One glutamate stands out on the helical face of this target: in the starting model, a tyrosine and an arginine of the binder both hold on to it. The target is the nucleoid-associated protein HA039_15255 from Streptomyces liangshanensis, possibly shown as a single domain. The binder is a nanobody. All structures and all effects on binding described here are computed; none has been measured.

Target sequence: MSQLLQQAQQMQAGLLAAQRELTELAIEGSAGGGAVRVTVDGALQLKHVFIAPEAADPNDTEHLARLILTATENARASARETATSALLPAIADTLTHGIRQHLDPRHPNAAQRPRPTPE
Starting binder: QVQLVESGGGVVQTGDSLMLSCTVSGHTSNIYAMGWFRQTPRKQREFVAAILVSNGNKIYGNSVKGRFTVSRDNAKNMVYLRMNSLKPEDTAVYFCAVLLDRSPAPIMADGYNYWGQGTQVTVSS

Co-folded model of the target and the binder:
Amino acid sequence: MSQLLQQAQQMQAGLLAAQRELTELAIEGSAGGGAVRVTVDGALQLKHVFIAPEAADPNDTEHLARLILTATENARASARETATSALLPAIADTLTHGIRQHLDPRHPNAAQRPRPTPE
Amino acid sequence: QVQLVESGGGVVQTGDSLMLSCTVSGHTSNIYAMGWFRQTPRKQREFVAAILVSNGNKIYGNSVKGRFTVSRDNAKNMVYLRMNSLKPEDTAVYFCAVLLDRSPAPIMADGYNYWGQGTQVTVSS
Repeated sequence: MSQLLQQAQQMQAGLLAAQRELTELAIEGSAGGGAVRVTVDGALQLKHVFIAPEAADPNDTEHLARLILTATENARASARETATSALLPAIADTLTHGIRQHLDPRHPNAAQRPRPTPE
Repeated sequence: QVQLVESGGGVVQTGDSLMLSCTVSGHTSNIYAMGWFRQTPRKQREFVAAILVSNGNKIYGNSVKGRFTVSRDNAKNMVYLRMNSLKPEDTAVYFCAVLLDRSPAPIMADGYNYWGQGTQVTVSS
């Protein structure tokens, strides 16, 4: 099997591993002084919502809804930032590794040799 | 410029709880995140938990989510790790660390600027 196919598989495996690591994280945001807390993973999937009894007033459900939205957006903002900061180095490493393996200006057929460009 | 001192480690039994503390001193005005990492002799440093200073948001690694809680006392420049339902697999040296910059992510040890000396936690069967 060609060296190029093996390298492409390693690059894909590295990106998939980074994505899996992100989905295993738990990122918690809060609102109302902690009365509502929302947990998402690194892929922005909602995993858990905590509502303190004092935030669950049946006579003011609009306020509870706003707290949930705020906590969710806080959690997702941190999750997006974490995912971007974690994935950018992985993407850069993948591209740099592929470029180094193809030290000529051409694609995989000519690119059995890495390009001599900086990362 | 920032100094970190962990405390609270020790030997406990499976199922026990333990709380680690980290005192942060020096120039603390630009801290982005405070994190906990752990290391065993044969493994690279593992991300445990972090708290973001600006909004109090918390991040937990897979192996500890649901069991550990990170928290912060702003007034005392302290960060805590409450460890519940401890398992022998939690045996490690635990490090507190400070991240000054949004990049790399709080889960990445290589980005942290200042580290404590570590405190040993040992969980017996």

Residues are numbered sequentially along each chain, not by an antibody scheme. The glutamate is the target's Glu81. The binder's Tyr32 (CDR1) hydrogen-bonds to it, and Arg102 (CDR3) forms a salt bridge with it. Nearby, the target offers a strand, Ala26 to Ser30, where the binder's Lys58 and Tyr60 pair backbone to backbone, and a greasy spot at Leu25, covered by the binder's Phe47 and Ile107.

## Variant 1: Leu99Arg

Leu99 sits in CDR3 of the binder and has no lasting contact with the target. The substitution swaps a greasy side chain for a long, positively charged one. Can Leu99Arg be regarded as beneficial for engagement of the target?

Prediction: No, it is detrimental, and the starting design stays the running best. The model finds no reliable placement for Arg99, and since Leu99 touched nothing on the target, the contacts do not explain the loss.

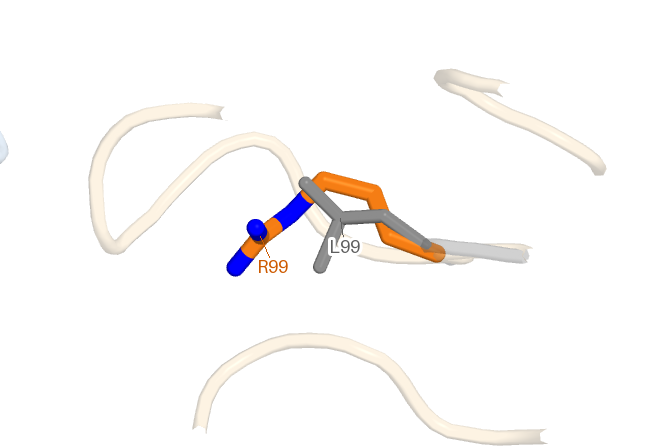
Leu99Arg laid onto the earlier design's pose, old side chain gray and new one orange; target residues are blue in these close-ups, but none is near enough to draw here. These views use one predicted model apiece and draw its polar contacts as dashes; the text counts only contacts that most of the models share.

## Variant 2: Asn57Tyr

Asn57, in CDR2, is busy. It lies against the target's Glu28 and Ser78, and its side chain hydrogen-bonds to Ser78 and to the backbone of Asn74. Does Asn57Tyr compromise recognition of the target?

Prediction: Yes, recognition is badly compromised, so the running best is unchanged. Tyr57 has no dependable modelled position. A likely reason is that tyrosine lacks the compact amide that makes asparagine's hydrogen bonds.

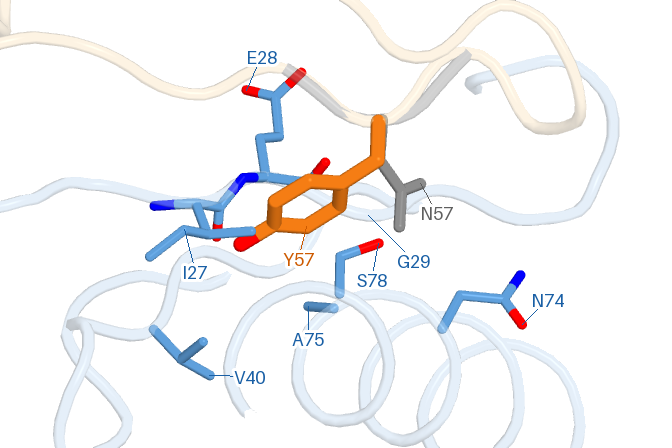
Asn57Tyr laid onto the earlier design's pose, near the target's Ile27, Glu28, Gly29, Val40, Asn74, Ala75 and Ser78.

## Variant 3: Asn57Leu

The same asparagine, with the same contacts to the target's Glu28, Asn74 and Ser78, now gives way to leucine, which is similar in size but has no polar group. Thinking about Asn57Leu for the binder. Worth it?

Prediction: Probably not; binding is predicted to fall sharply, and the running best stands. Leu57 cannot be placed with confidence either. Its side chain can form no hydrogen bonds, which probably contributes.

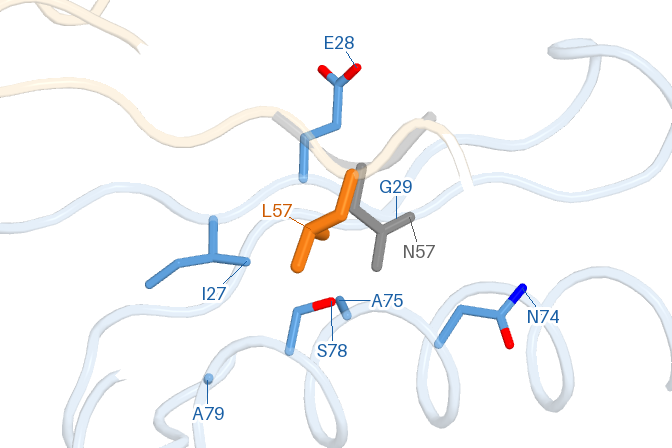
Asn57Leu laid onto the earlier design's pose, near the target's Ile27, Glu28, Gly29, Asn74, Ala75, Ser78 and Ala79.

## Variant 4: Ala109Glu

Ala109 lies late in CDR3 and makes no lasting contact with the target. Glutamate is larger and negatively charged. If Ala109Glu were made, would binding to the target suffer?

Prediction: No, it would hold steady, and the running best is kept as it was. Glu109 makes no lasting contact with the target either, which fits the flat result.

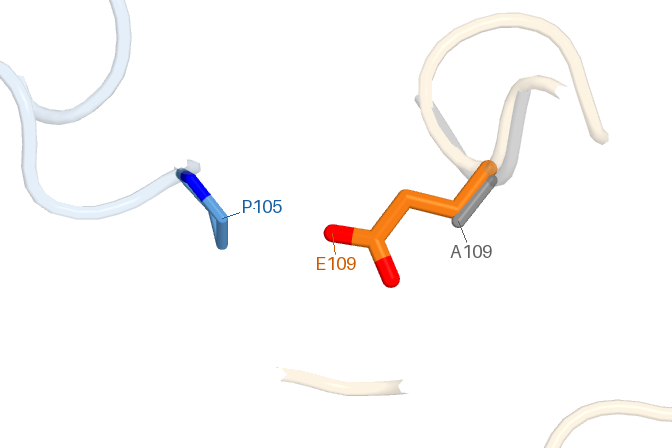
Ala109Glu, with the old binder laid onto the new pose, near the target's Pro105.

## Variant 5: Asn57His

Position 57 again: Asn57 still bonds to the target's Ser78 and the backbone of Asn74. Histidine is polar, but it carries a ring in place of the amide. If you have time, could you check for me whether Asn57His gives the target a stronger partner than the running best?

Prediction: No, a much weaker one, and the substitution is dropped. His57 has no trustworthy modelled placement. Polarity alone seems not to be enough here; the inference is that the small amide itself matters.

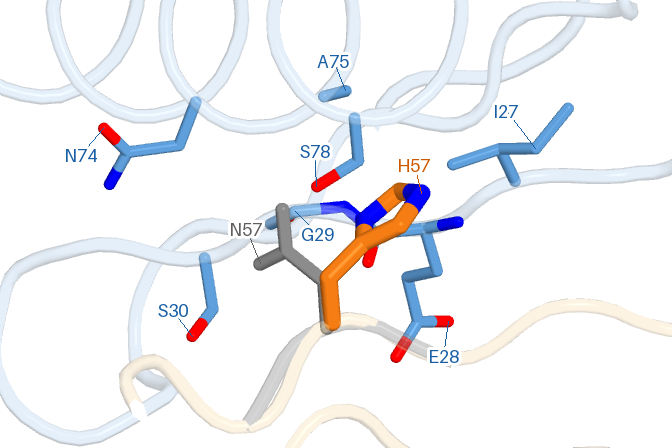
Asn57His laid onto the earlier design's pose, near the target's Ile27, Glu28, Gly29, Ser30, Asn74, Ala75 and Ser78.

## Variant 6: Ile59Arg

Ile59, in CDR2, rests against the target's Ile27, one greasy side chain on another. Arginine would bring a positive charge to that spot. Is it true that Ile59Arg would leave binding to the target unaffected?

Prediction: No, binding would drop heavily, so the running best remains. Arg59 cannot be placed reliably. The probable reason is that a charged group is a poor partner for the greasy Ile27.

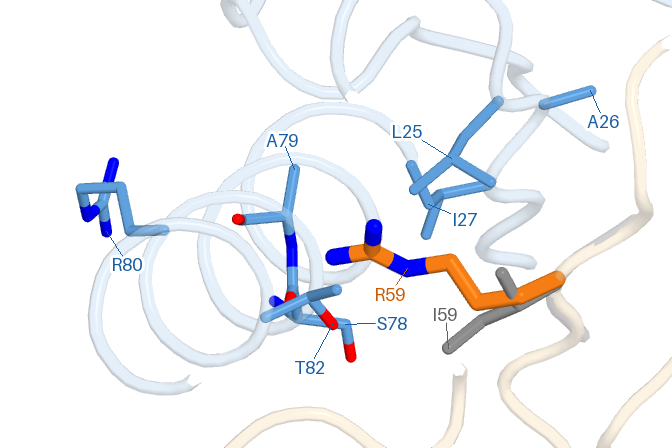
Ile59Arg laid onto the earlier design's pose, near the target's Leu25, Ala26, Ile27, Ser78, Ala79, Arg80 and Thr82.

## Variant 7: Met108Gln

Met108, in CDR3, only grazes the target's Ala86. Glutamine is of similar length but polar. Can Met108Gln be regarded as beneficial for engagement of the target?

Prediction: Yes, it is strongly beneficial, and the design carrying Gln108 becomes the running best. Gln108 itself makes only light contact with the target's Ser85 and Ala86, too little to explain so large a gain. Elsewhere, the binder's Asn55 gains a hydrogen bond to Ser78 and Ile59 now also covers Leu25, which may contribute.

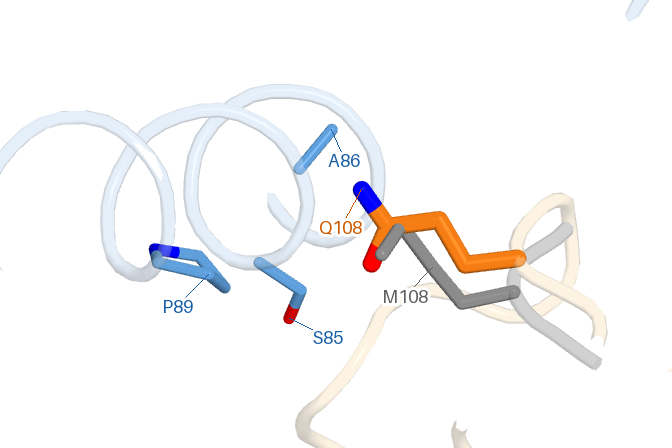
Met108Gln near the target's Ser85, Ala86 and Pro89.

## Variant 8: Tyr32Ser

Tyr32, in CDR1, hydrogen-bonds to the target's Glu81. Serine keeps a hydroxyl group but is far shorter. Does Tyr32Ser compromise recognition of the target?

Prediction: Yes, recognition is severely compromised, and Tyr32 stays. Ser32 makes no lasting contact with the target, probably because it is too short. The binder's Arg102 also loses its salt bridge with Glu81 and its backbone hydrogen bond to Ser85.

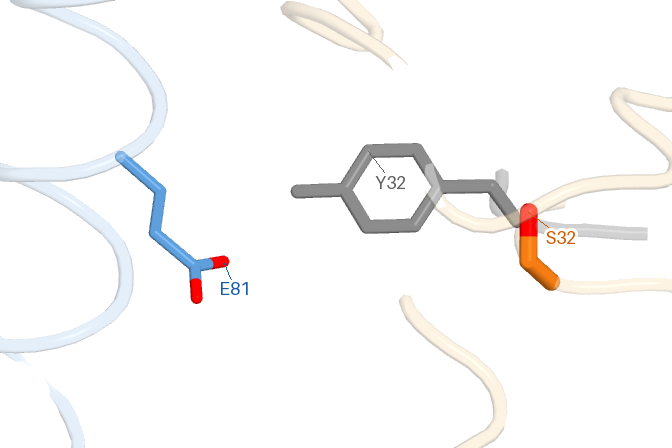
Tyr32Ser near the target's Glu81.

## Variant 9: Ala105Met

Ala105, in CDR3, sits snugly against the target's Ser85 and Ala86. Methionine is much bulkier. Thinking about Ala105Met for the binder. Worth it?

Prediction: Probably not; a large fall in binding is predicted, and the running best holds. Met105 lies against Ser85 and Pro89, the backbone of Pro104 gains a hydrogen bond to Ser85, and Ile107 reaches Thr82. But Phe47 and Ile59 both lose Leu25, and Asn55 loses its bond to Ser78. The extra bulk may push the binder out of its better position.

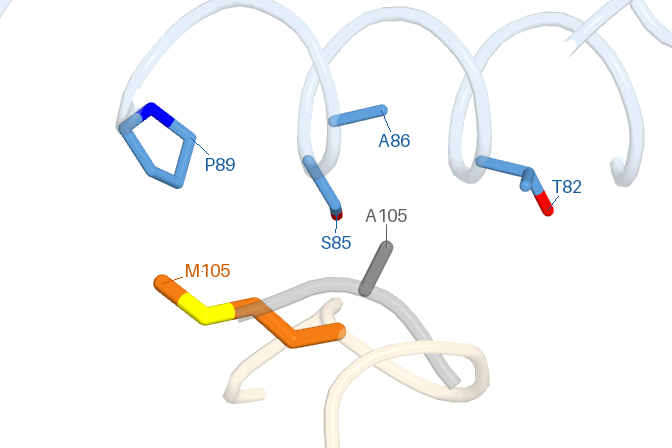
Ala105Met near the target's Thr82, Ser85, Ala86 and Pro89.

## Variant 10: Tyr32Arg

Tyr32 and its hydrogen bond to the target's Glu81 are tested again, this time with a long, positively charged side chain. If Tyr32Arg were made, would binding to the target suffer?

Prediction: Yes, binding would suffer greatly, and the substitution is not kept. Arg32 merely brushes Ser85, the bond from position 32 to Glu81 is gone, and Arg102 loses its backbone hydrogen bond to Ser85. Opposite charge alone evidently does not replace tyrosine here; repulsion from the nearby Arg102 may play a part.

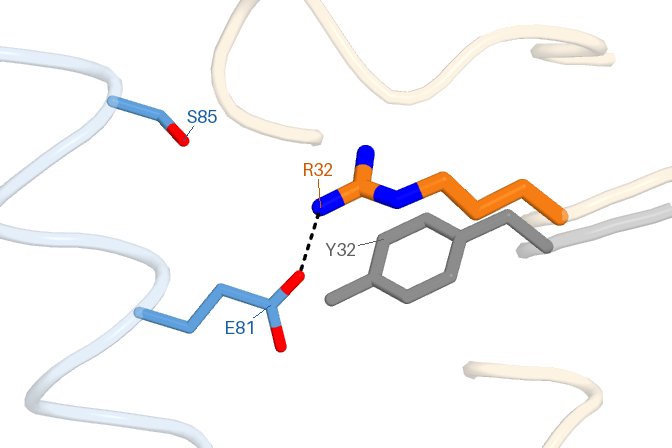
Tyr32Arg near the target's Glu81 and Ser85.

## Variant 11: Ile107Tyr

Ile107, in CDR3, covers the target's Leu25. Tyrosine offers a broader, aromatic surface. If you have time, could you check for me whether Ile107Tyr gives the target a stronger partner than the running best?

Prediction: Yes, a stronger partner, and Tyr107 joins Gln108 in the running best. Tyr107 lies against Glu21, Leu22, Leu25, Thr82 and Ala86. Its larger surface is the likely reason, and it appears to outweigh the loss of Lys65's hydrogen bond to the backbone of Glu24.

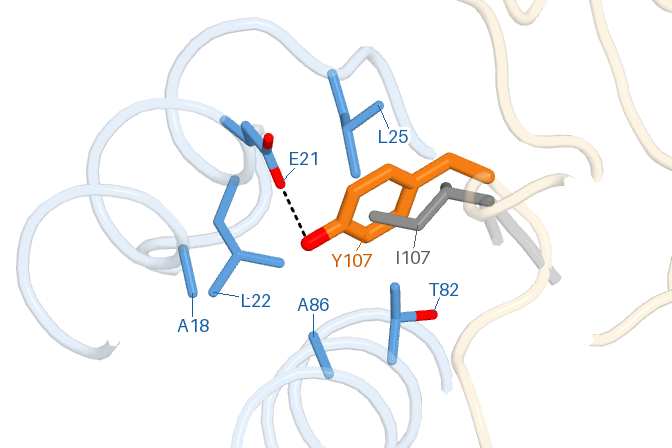
Ile107Tyr near the target's Ala18, Glu21, Leu22, Leu25, Thr82 and Ala86.

## Variant 12: Gln108Arg

In the running best, Gln108 now rests against the target's Ala86. Arginine is longer and charged. Is it true that Gln108Arg would leave binding to the target unaffected?

Prediction: Yes, essentially unaffected, so Gln108 is retained. Arg108 has no lasting contact with the target, and Ala105 lets go of Ser85, while Pro104 gains a backbone-to-backbone hydrogen bond with Ala86. These changes may roughly cancel.

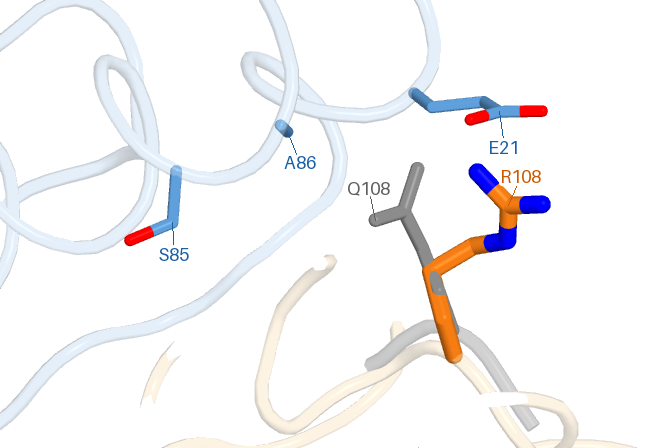
Gln108Arg near the target's Glu21, Ser85 and Ala86.

## Variant 13: Ala105Gly

Ala105 touches the target's Ser85 and Ala86. Glycine removes its small side chain altogether. Can Ala105Gly be regarded as beneficial for engagement of the target?

Prediction: No, it is inconsequential, and Ala105 stays. Gly105 only skims Ser85, but Pro104 pairs backbone to backbone with Ala86 and Pro106 settles on Thr82, which may make up for the lost contact.

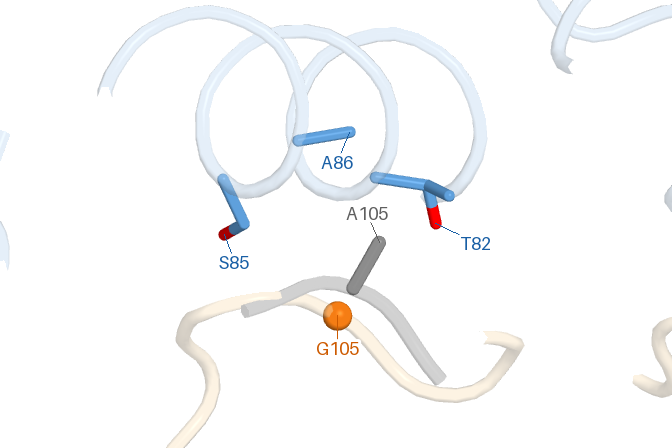
Ala105Gly near the target's Thr82, Ser85 and Ala86.

## Variant 14: Ser103Lys

Ser103, in CDR3, makes slight contact with the target's Ser85 and Pro89. Lysine is long and positively charged. Does Ser103Lys compromise recognition of the target?

Prediction: No, recognition is unaffected, and the running best is unchanged. Lys103 forms no lasting contact with the target. Little was there to lose, which probably explains the result.

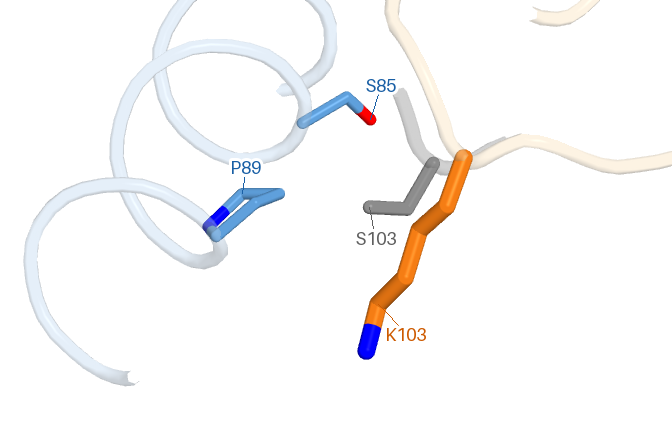
Ser103Lys near the target's Ser85 and Pro89.

## Variant 15: Leu52Trp

Leu52, in CDR2, scarcely meets the target's Ser78. Tryptophan is far larger and aromatic. Thinking about Leu52Trp for the binder. Worth it?

Prediction: Probably, yes. A gain in binding is predicted, and Trp52 enters the running best. It covers Ile27 and Ser78, and Ala105 now meets Thr82. Asn55 loses its hydrogen bond to Ser78, and Asn57 no longer lies against that serine. The added greasy surface over Ile27 is the likely benefit.

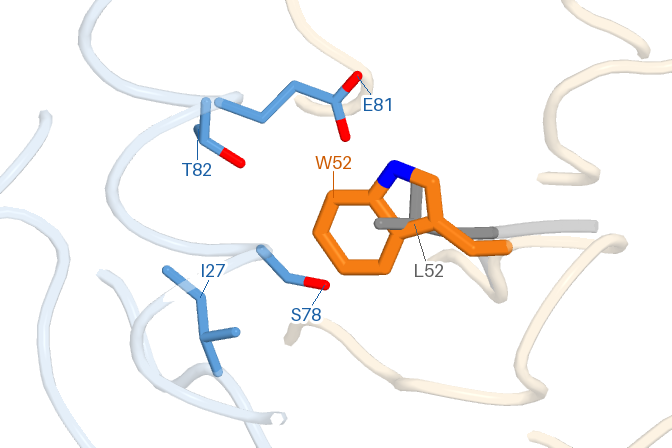
Leu52Trp near the target's Ile27, Ser78, Glu81 and Thr82.

## Variant 16: Gln108Leu

Gln108 rests on the target's Ala86. Leucine is greasy where glutamine is polar. If Gln108Leu were made, would binding to the target suffer?

Prediction: No, it would hold steady, and Gln108 is kept. Leu108 covers Ala86 just as glutamine did, and Arg102 now also lies against Glu81. The like-for-like contact probably explains the even result.

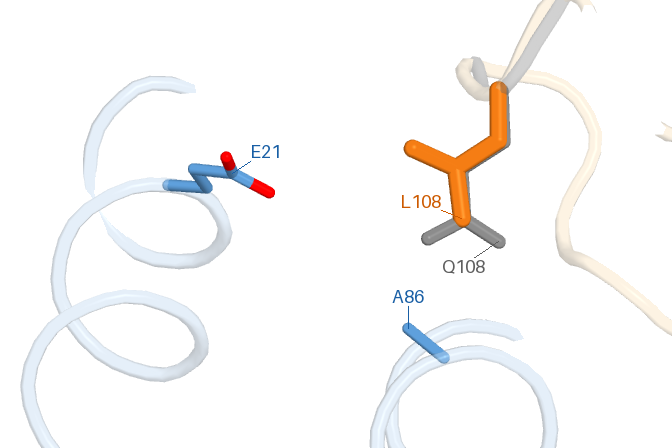
Gln108Leu, with the old binder laid onto the new pose, near the target's Glu21 and Ala86.

## What this target wants from a binder

The overall best design carries Leu52Trp/Ile107Tyr/Met108Gln and is predicted to bind far better than the start.

Final binder: QVQLVESGGGVVQTGDSLMLSCTVSGHTSNIYAMGWFRQTPRKQREFVAAIWVSNGNKIYGNSVKGRFTVSRDNAKNMVYLRMNSLKPEDTAVYFCAVLLDRSPAPYQADGYNYWGQGTQVTVSS

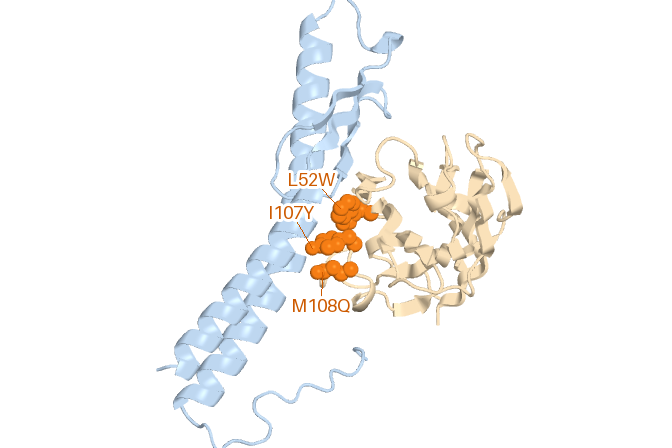
The whole final complex, target pale blue and binder pale orange, with the side chains that differ from the start as orange spheres.

For the target's Glu81, the predictions favor tyrosine at binder position 32, beside Arg102. Serine and arginine at 32 both fail badly; Arg102 itself was never varied. At 57, keep asparagine, which bonds to Ser78 and the backbone of Asn74: tyrosine, leucine and histidine all fare far worse.

Over the greasy patch of Leu25 and Ile27, large aromatic side chains at 52 and 107 are favored, with a greasy one at 59, where arginine is strongly disfavored. Position 105 needs to be small: alanine and glycine look equivalent, while methionine costs a great deal.

Position 108 is less clear. Replacing methionine with glutamine helps greatly, yet arginine and leucine later match glutamine, so no one type of side chain is singled out. Positions 103 and 109 tolerated the single charged substitution each received, and offer little to gain so far. Avoid arginine at 99, even though the contacts do not show why.